# Fitting an antibody to an NAD-binding domain protein

Our surface is a patchwork of glycine-rich loops, helix faces with exposed hydrophobic side chains, and a polar tail ending in tyrosine. It belongs to a bacterial aspartate/homoserine dehydrogenase NAD-binding domain-containing protein, and we cover it with an antibody Fv. Every structure and outcome here is predicted, not measured.

The target: MPNDLFRVAVVGAGETGTPLLRKLLAAPFVELLGVADLDAEAPGMRLASHRGVKTTTDFQELARLGEQLDVLIDVTGVPAVRESLRKAMQETGNHHTVIVHEMVVQLMLSLLNGELVRLKHDTQDY

The starting Fv: VH: QVQLVQSGAEVKKPGSSVKVSCKASGGTFKVPVDSWVRQAPGQGLEYLGEVIESFDYRNYNKKFKGRVTITADKSTSTAYMELSSLRSEDTAVYYCARGFLESLSFYSLFAYWGQGTMVTVSS VL: DVVMTQSPLSLPVTLGQPASISCRSSQSLLNGFGDNDLNWFQQRPGQSPRRLIYKGSNRASGVPDRFSGSGSGTDFTLKISRVEAEDVGVYYCMQSLYDPYTFGQGTKLEIK

In silico complex, binder last:
């Protein structure tokens, strides 16, 4: 644990993604390479920026990091984002980076917390 | 006030293609989601597919087996649906519908609808 | 494809009385985060569809509060507390969890 780093990026920085980002930022074995959301003022974007982590409103920039990225976490619940990330891995020939679905994140957080943790998406229609 | 205006009615022969346009006005969206739905006379609604041009993302209902192409031109705020190899059962009113993303945590589908375009396929 | 089954298909209602429309999905629409990806649309005669309800129970902007959605998993209900003349039309449910999105066959609401 002490000297091994997982190089991680996160897509989705609203309220859903912020609890995960706090854990990633606190982990000494994680190098957080970037955080993306369309909203530059999303809570997780502000959190990452305050900690000196790169933020971007173009999530495809994170996919273009290439094989230096070990884990790319998608907590958006948006199928178009997931498909775009998958296509980017195919088009760049990246066989290393693992794309993690938000369901996996929810499962892991729930197991660690000892009870079901729900990742709640904003449902406002405006 | 968002308004979607579609191109006019078309009469087509079997085997030909039709391209329906849908121009959006009265609003600005960061990431539009342009969807298409059809309704045969006296029948229900059927989803054709969607495009998110900003993401270079397209998804088509597999029922149409590559006969449907959906595109969008961001500079003119216009979406297009093309249906090829037309058959008599493709006679329907074709609707565009627009959704949007304001953030990756806020996603709206089918929020605004066009007036519909009648496509009649007859020999 | 997910099959969406509505009942009744025809619903004559006396003006001012309540109406209830059922929608059943062949697969659960409850996603892993506790949201139901079920939508309701209204199509008045000669008009385009209009979204009424999203995520099972949330009213879309500008939709009167006499419309309400309920249910979870495979069974959903649209209720109109007091039917008005302008409510005449066809009502569709649609699931948006599985590809492709699929609609119910529609319920025609009429004033009797």
């Amino acid at each position: 644990m002490p000297n091994d780093l997982f190089r991680v990026a996160v897509v989705g920085a609203g309220e859903t993604g912020t609890p995960l980002l706090r854990k990633l930022l606190a982990a000494p074995f994680v190098e957080l390479l970037g955080v993306a959301d369309l909203d530059a003022e999303a809570p997780g974007m502000r959190l990452a920026s305050h900690r000196g982590v790169k933020t971007t409103t173009d999530f495809q920039e994170l996919a273009r990091l290439g094989e230096q990225l070990d884990v790319l976490i998608d907590v958006t619940g948006v199928p178009a984002v997931r498909e775009s990330l998958r296509k980017a891995m195919q088009e760049t020939g990246n066989h290393h980076t693992v794309i993690v679905h938000e369901m996996v994140v929810q499962l892991m957080l729930s197991l660690l917390n000892g009870e079901l943790v729900r990742l709640k998406h904003d449902t406002q229609d405006y | 006030q968002v308004q979607l205006v579609q191109s006019g009615a078309e009469v087509k022969k079997p085997g030909s293609s039709v391209k329906v346009s849908c121009k959006a006005s009265g609003g600005t969206f960061k990431v539009p989601v342009d969807s298409w739905v059809r309704q045969a006379p006296g029948q229900g609604l059927e989803y054709l597919g969607e495009v998110i041009e900003s993401f270079d993302y397209r998804n088509y209902n597999k029922k149409f087996k590559g006969r449907v192409t959906i595109t969008a031109d961001k500079s003119t705020s216009t979406a297009y649906m093309e249906l090829s190899s037309l058959r008599s059962e493709d006679t329907a009113v074709y609707y565009c519908a627009r959704g949007f993303l304001e953030s990756l945590s806020f996603y709206s589908l089918f929020a605004y609808w066009g007036q519909g375009t009648m496509v009649t396929v007859s020999s | 494809d997910v099959v969406m089954t509505q009942s009744p298909l025809s619903l004559p209602v006396t003006l001012g009385q309540p109406a209830s429309i059922s929608c059943r999905s062949s697969q659960s629409l409850l996603n892993g985060f506790g949201d139901n990806d079920l939508n309701w649309f209204q199509q008045r005669p000669g008009q385009s569809p209009r979204r009424l309800i999203y995520k099972g129970s949330n009213r879309a902007s500008g939709v009167p509060d006499r419309f309400s959605g309920s249910g979870s998993g495979t069974d959903f209900t649209l209720k109109i507390s007091r039917v008005e003349a302008e409510d005449v039309g066809v009502y569709y449910c649609m699931q948006s969890l599985y590809d492709p999105y699929t609609f119910g066959q529609g319920t025609k609401l009429e004033i009797k």

Numbering runs sequentially along each chain, without an antibody scheme. Binder residues are marked heavy or light; the rest are the target's. Initially, the heavy chain covers Leu38, Phe59 and the helix around Ala80, the light chain reaches Glu102 and Leu119, and both meet the tail. Each trial modifies the best design so far, the incumbent.

## Heavy Ile52Trp

This variant is a stronger predicted binder than the start and becomes the incumbent. In CDR-H2, isoleucine only grazes Ala80, whereas tryptophan rests against both Val78 and Ala80. Heavy Phe55 also gains Val81, although heavy Leu101 loses Val78. The broad ring probably covers this hydrophobic patch more fully.

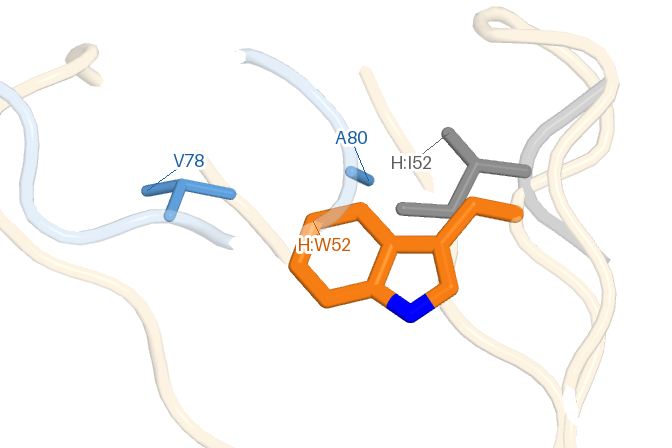
Heavy Ile52Trp, with the old side chain gray, the new one orange, and target Val78 and Ala80 blue. These views use one predicted model apiece and draw its polar contacts as dashes; the text goes by what most predictions agree on, which may be fewer bonds.

## Heavy Pro32Tyr

This swap is neutral for predicted binding, so the incumbent stays. Neither residue at this CDR-H1 position keeps steady contact with the target, which may explain the indifference.

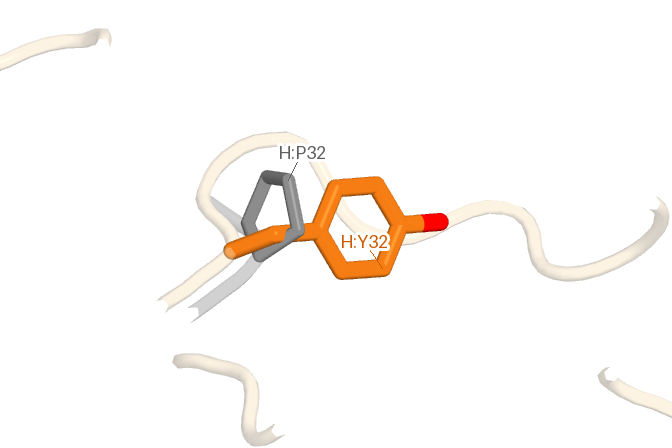
Heavy Pro32Tyr, with no target residue near enough to draw.

## Heavy Lys30His/Asp56Glu/Ser105Leu

Modelled binding is far worse than the incumbent's. Beforehand, heavy Lys30 hydrogen-bonds to the Leu38 backbone, heavy Asp56 brushes Lys87, and heavy Ser105 in CDR-H3 hydrogen-bonds to the Gly14 backbone. The variant cannot be placed reliably. Leucine lacks serine's hydroxyl and may crowd the loop, but any of these swaps could be responsible.

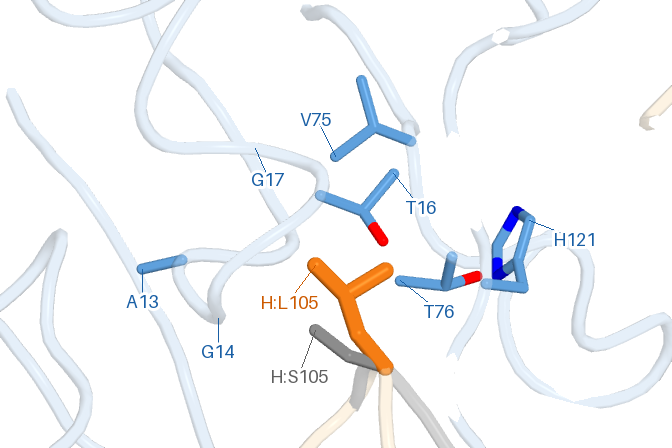
Heavy Ser105Leu near Gly14, Thr16 and His121.

## Heavy Phe106Tyr / light Gly32Leu

Predicted affinity is similar, and we keep the incumbent. Heavy Phe106 lies along the tail from Asp122 to Tyr126; tyrosine retains only Asp122. In CDR-L1, the leucine adds packing against Met103 while preserving the backbone hydrogen bond to Gln106. Gain and loss may cancel.

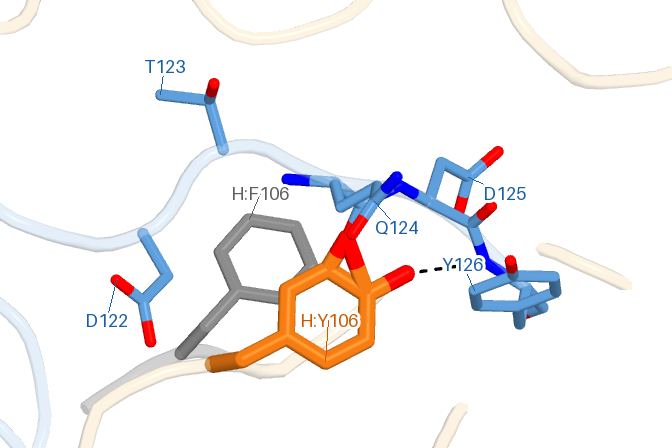
Heavy Phe106Tyr beside the stretch from Asp122 to Tyr126.

## Heavy Leu104Val / light Gly32Phe

This pair makes a far weaker predicted binder, and we drop it. Heavy Leu104 normally nestles among Asp37, Leu38, Phe59 and Thr76, while light Gly32 bonds to Gln106. No dependable pose emerges afterward. Valine may be too short for that pocket, or phenylalanine too bulky for the light-chain loop.

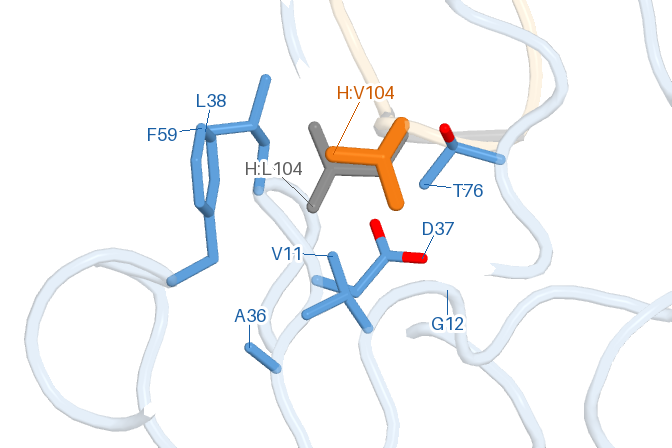
Heavy Leu104Val among Asp37, Leu38, Phe59 and Thr76.

## Heavy Phe106Tyr/Tyr107Lys / light Phe33Tyr

Together these swaps are neutral for computed binding and are not retained. Light Tyr33 keeps phenylalanine's contacts with Glu102 and His121, adds Met103 and Leu119, and hydrogen-bonds to Glu102. Perhaps offsetting that, heavy Lys107 gives up tyrosine's packing against Val78, and heavy Tyr106 touches less of the tail.

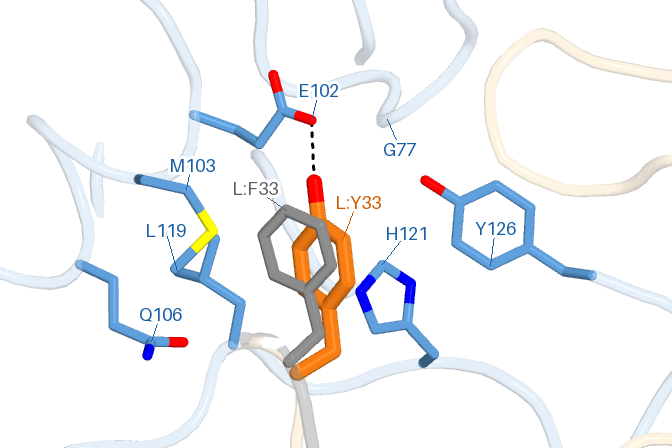
Light Phe33Tyr near Glu102, Met103, Leu119 and His121.

## Heavy Tyr57Glu

Predicted binding is worse than the incumbent's, so tyrosine stays. Its ring lies against Ala80 and Glu83. Glutamate gains a salt bridge to Lys87 and a hydrogen bond to the Ser84 backbone, but leaves Ala80 and puts negative charge beside Glu83. Repulsion and lost packing plausibly outweigh the new bonds.

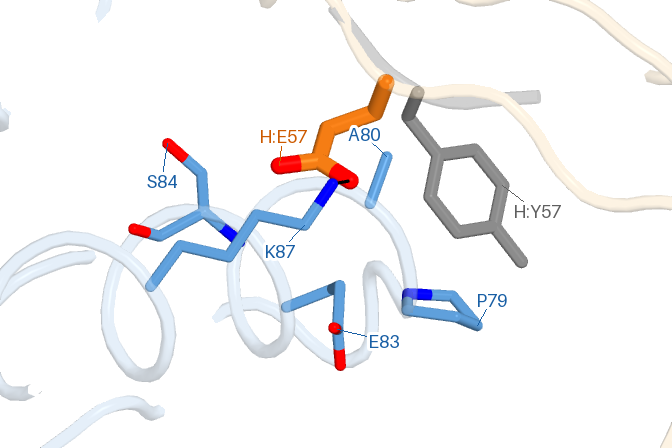
Heavy Tyr57Glu facing Ala80, Glu83, Ser84 and Lys87.

## Heavy Ser103Phe / light Gly32Trp

Expected affinity is lower, and the incumbent stands. Where serine skims the loop around Leu38, heavy Phe103 presses against Asp37, Asp39 and Ala42. Light Trp32 adds Met103 and a backbone bond to Arg118, while heavy Phe106 loses Tyr126. These contacts, mostly gains, do not readily explain the decline.

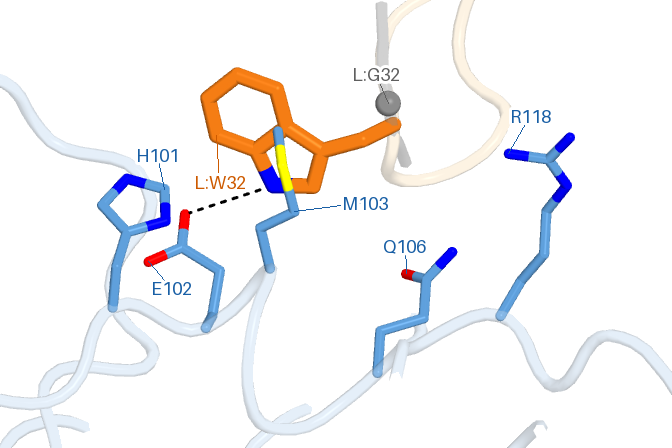
Light Gly32Trp near Met103, Gln106 and Arg118.

## Heavy Lys30Arg/Asp56Thr/Leu101Asp

This variant is a far weaker binder in the prediction, with no trustworthy pose, and is discarded. In the incumbent, heavy Lys30 and heavy Leu101 both engage Leu38, and heavy Asp56 grazes Lys87. Putting aspartate against a hydrophobic leucine could be costly, though that swap is not tested alone.

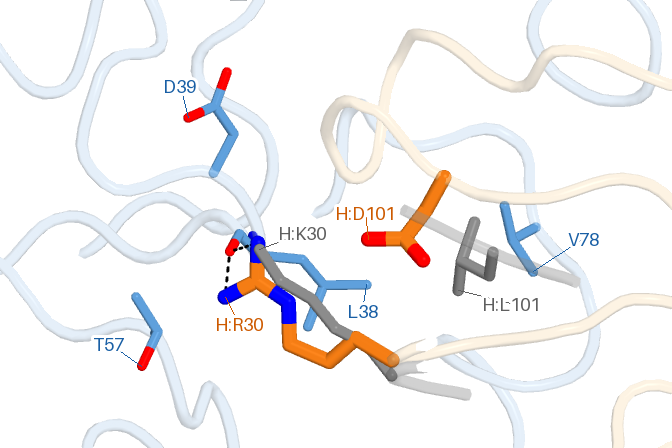
Heavy Lys30Arg/Leu101Asp around Leu38, Asp39 and Val78.

## Light Gly32Ala/Phe33Val/Ser61Met

The combination is neutral for modelled binding, so nothing carries forward. Alanine loses the backbone bond to Gln106, valine trades Glu102 and His121 for Leu119, and methionine in CDR-L2 loses a backbone bond to Asp125. The contacts do not tell us why these losses are tolerated.

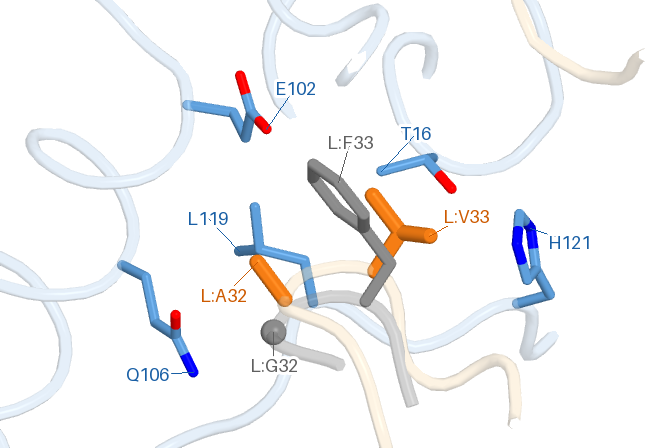
Light Gly32Ala/Phe33Val near Glu102, Gln106 and Leu119, with the old binder laid onto the new pose.

## Heavy Ser108Gly / light Gly32Val/Ser61Arg

Predicted binding is better than the incumbent's, and this variant takes over. Where glycine offered a backbone bond to Gln106, light Val32 packs against Glu102, Met103, Gln106 and Leu119, and pairs backbone to backbone with Leu119. Its neighbour, light Phe33, now reaches Val75 and Thr76.

Meanwhile, both replaced serines lose their hydrogen bonds to Asp125, and light Arg51 loses its salt bridge there. A better-seated CDR-L1 is a reasonable explanation, but we cannot credit valine alone.

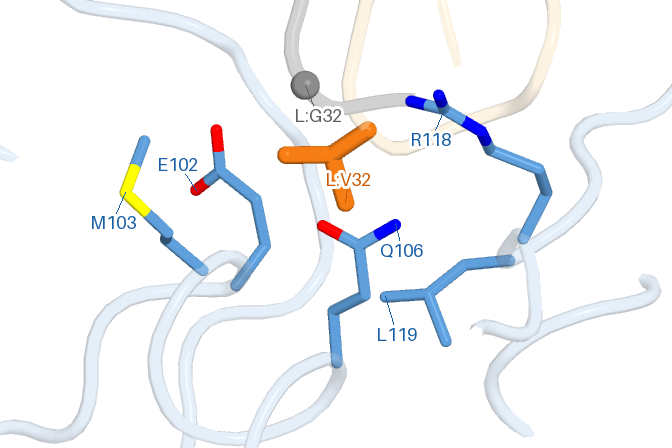
Light Gly32Val among Glu102, Met103, Gln106 and Leu119.

## Light Ala60Ser/Arg61Ser

Computed affinity is higher, giving us a new incumbent. Light Ser60 just reaches Asp125, where alanine had no steady contact. Light position 61 returns to serine, with no lasting contact before or after. So little changes at the interface that the gain remains unexplained.

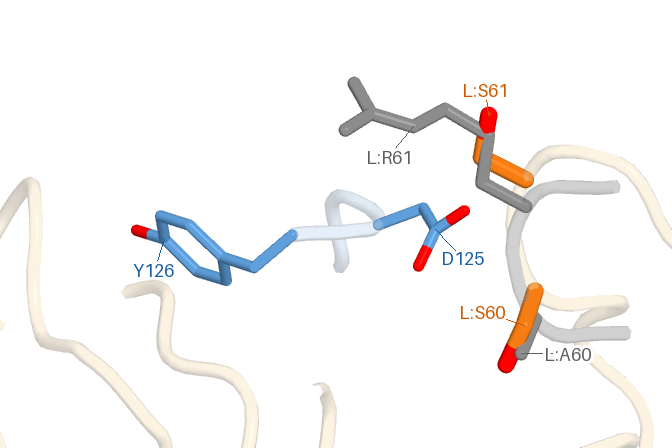
Light Ala60Ser/Arg61Ser near Asp125 and Tyr126.

## Heavy Leu101Tyr / light Asn31Arg/Gly34Trp

These swaps give a far weaker predicted binder, which we set aside. Beforehand, heavy Leu101 rests on Leu38, light Asn31 bonds through its backbone to Arg118, and light Gly34 skirts Arg118 and Leu119. The variant's placement is uncertain. Added bulk, or positive charge near Arg118, could be the trouble.

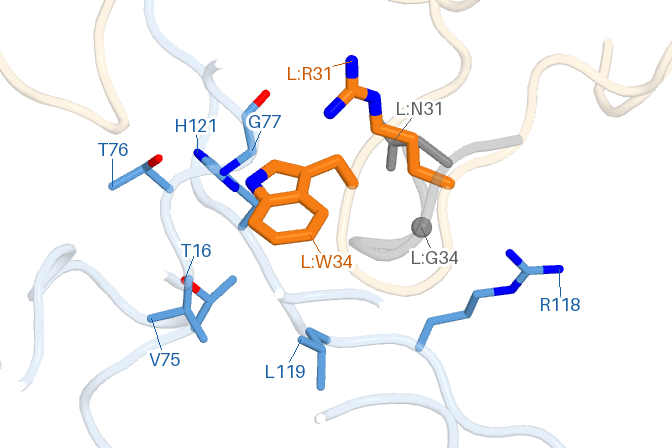
Light Asn31Arg/Gly34Trp near Arg118 and Leu119, with the variant laid onto the earlier design's pose.

## Light Phe33Val

This swap is a large setback for predicted binding, so phenylalanine stays. Its ring contacts Thr16, Val75, Thr76, Gly77, Glu102, Leu119 and His121; valine keeps only Leu119. Recall that the same swap was tolerated earlier, alongside other changes, when the ring had fewer partners. Its importance seems to depend on how the loop sits.

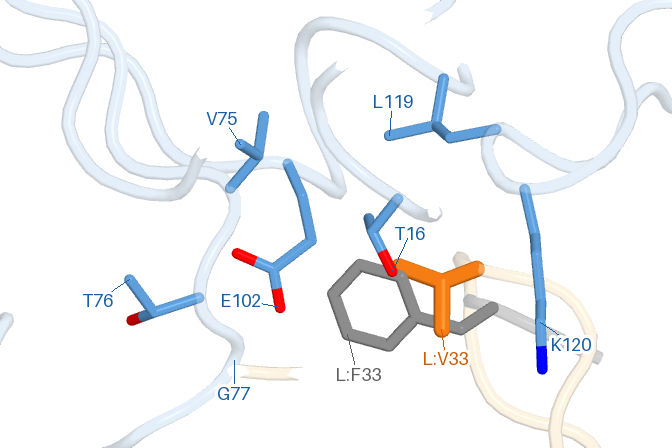
Light Phe33Val among Thr16, Val75, Thr76, Glu102 and Leu119.

## Heavy Phe55Tyr/Asp56Trp

Modelled binding falls below the incumbent's, and neither swap is kept. Tyrosine preserves the packing against Phe59, Ala80 and Val81, while tryptophan loses the backbone bond that heavy Asp56 now makes to Lys87. That loss, or a hydroxyl in a hydrophobic patch, may account for it.

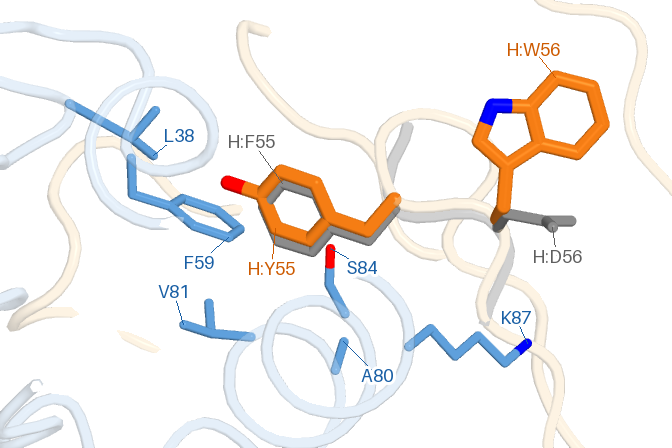
Heavy Phe55Tyr/Asp56Trp beside Phe59, Ala80, Val81 and Lys87.

## Heavy Ser105Arg / light Asn31Met

Predicted affinity is far lower, and the incumbent holds. The original residues bond through their backbones to His121 and Arg118, respectively; their replacements merely brush Thr16 and Glu102. Light Val32 also loses its backbone pairing with Leu119. Either swap might be unsettling the hold on this stretch.

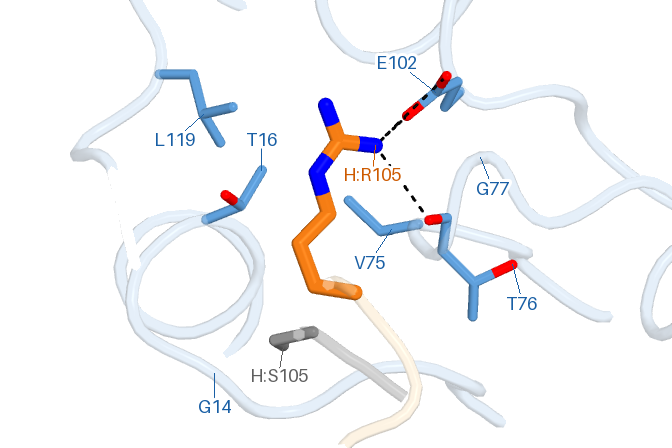
Heavy Ser105Arg near Gly14, Thr16 and Thr76.

## What this target wants

The best design carries heavy Ile52Trp/Ser108Gly and light Gly32Val/Ala60Ser. Its predicted binding is far better than the start's, with moderate confidence in the interface.

Its sequence: VH: QVQLVQSGAEVKKPGSSVKVSCKASGGTFKVPVDSWVRQAPGQGLEYLGEVWESFDYRNYNKKFKGRVTITADKSTSTAYMELSSLRSEDTAVYYCARGFLESLSFYGLFAYWGQGTMVTVSS VL: DVVMTQSPLSLPVTLGQPASISCRSSQSLLNVFGDNDLNWFQQRPGQSPRRLIYKGSNRSSGVPDRFSGSGSGTDFTLKISRVEAEDVGVYYCMQSLYDPYTFGQGTKLEIK

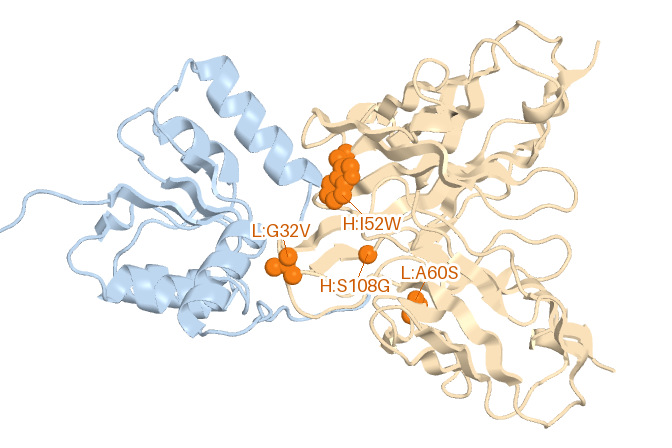
The final complex, with the target pale blue, the binder pale orange and side chains that differ from the start as orange spheres.

The predictions favor aromatic cover around Val78 and Ala80: heavy Trp52, the one gain isolated to a single swap, alongside heavy Phe55 and Tyr57. Around Leu38 they favor keeping the leucines at heavy 101 and 104, with a small serine next door at heavy 105, although that evidence comes from combined swaps.

On the light chain, they favor compact, hydrophobic Val32 beside aromatic Phe33, with the loop's backbone bonded to the target's Arg118 and Leu119. Contacts at the tip of the tail appear more negotiable.

They argue against negative charge facing Glu83, and against shrinking light Phe33 once it is well seated. More tentatively, they discourage charge against Leu38 and bulk at heavy 105, or large aromatic rings at light 32.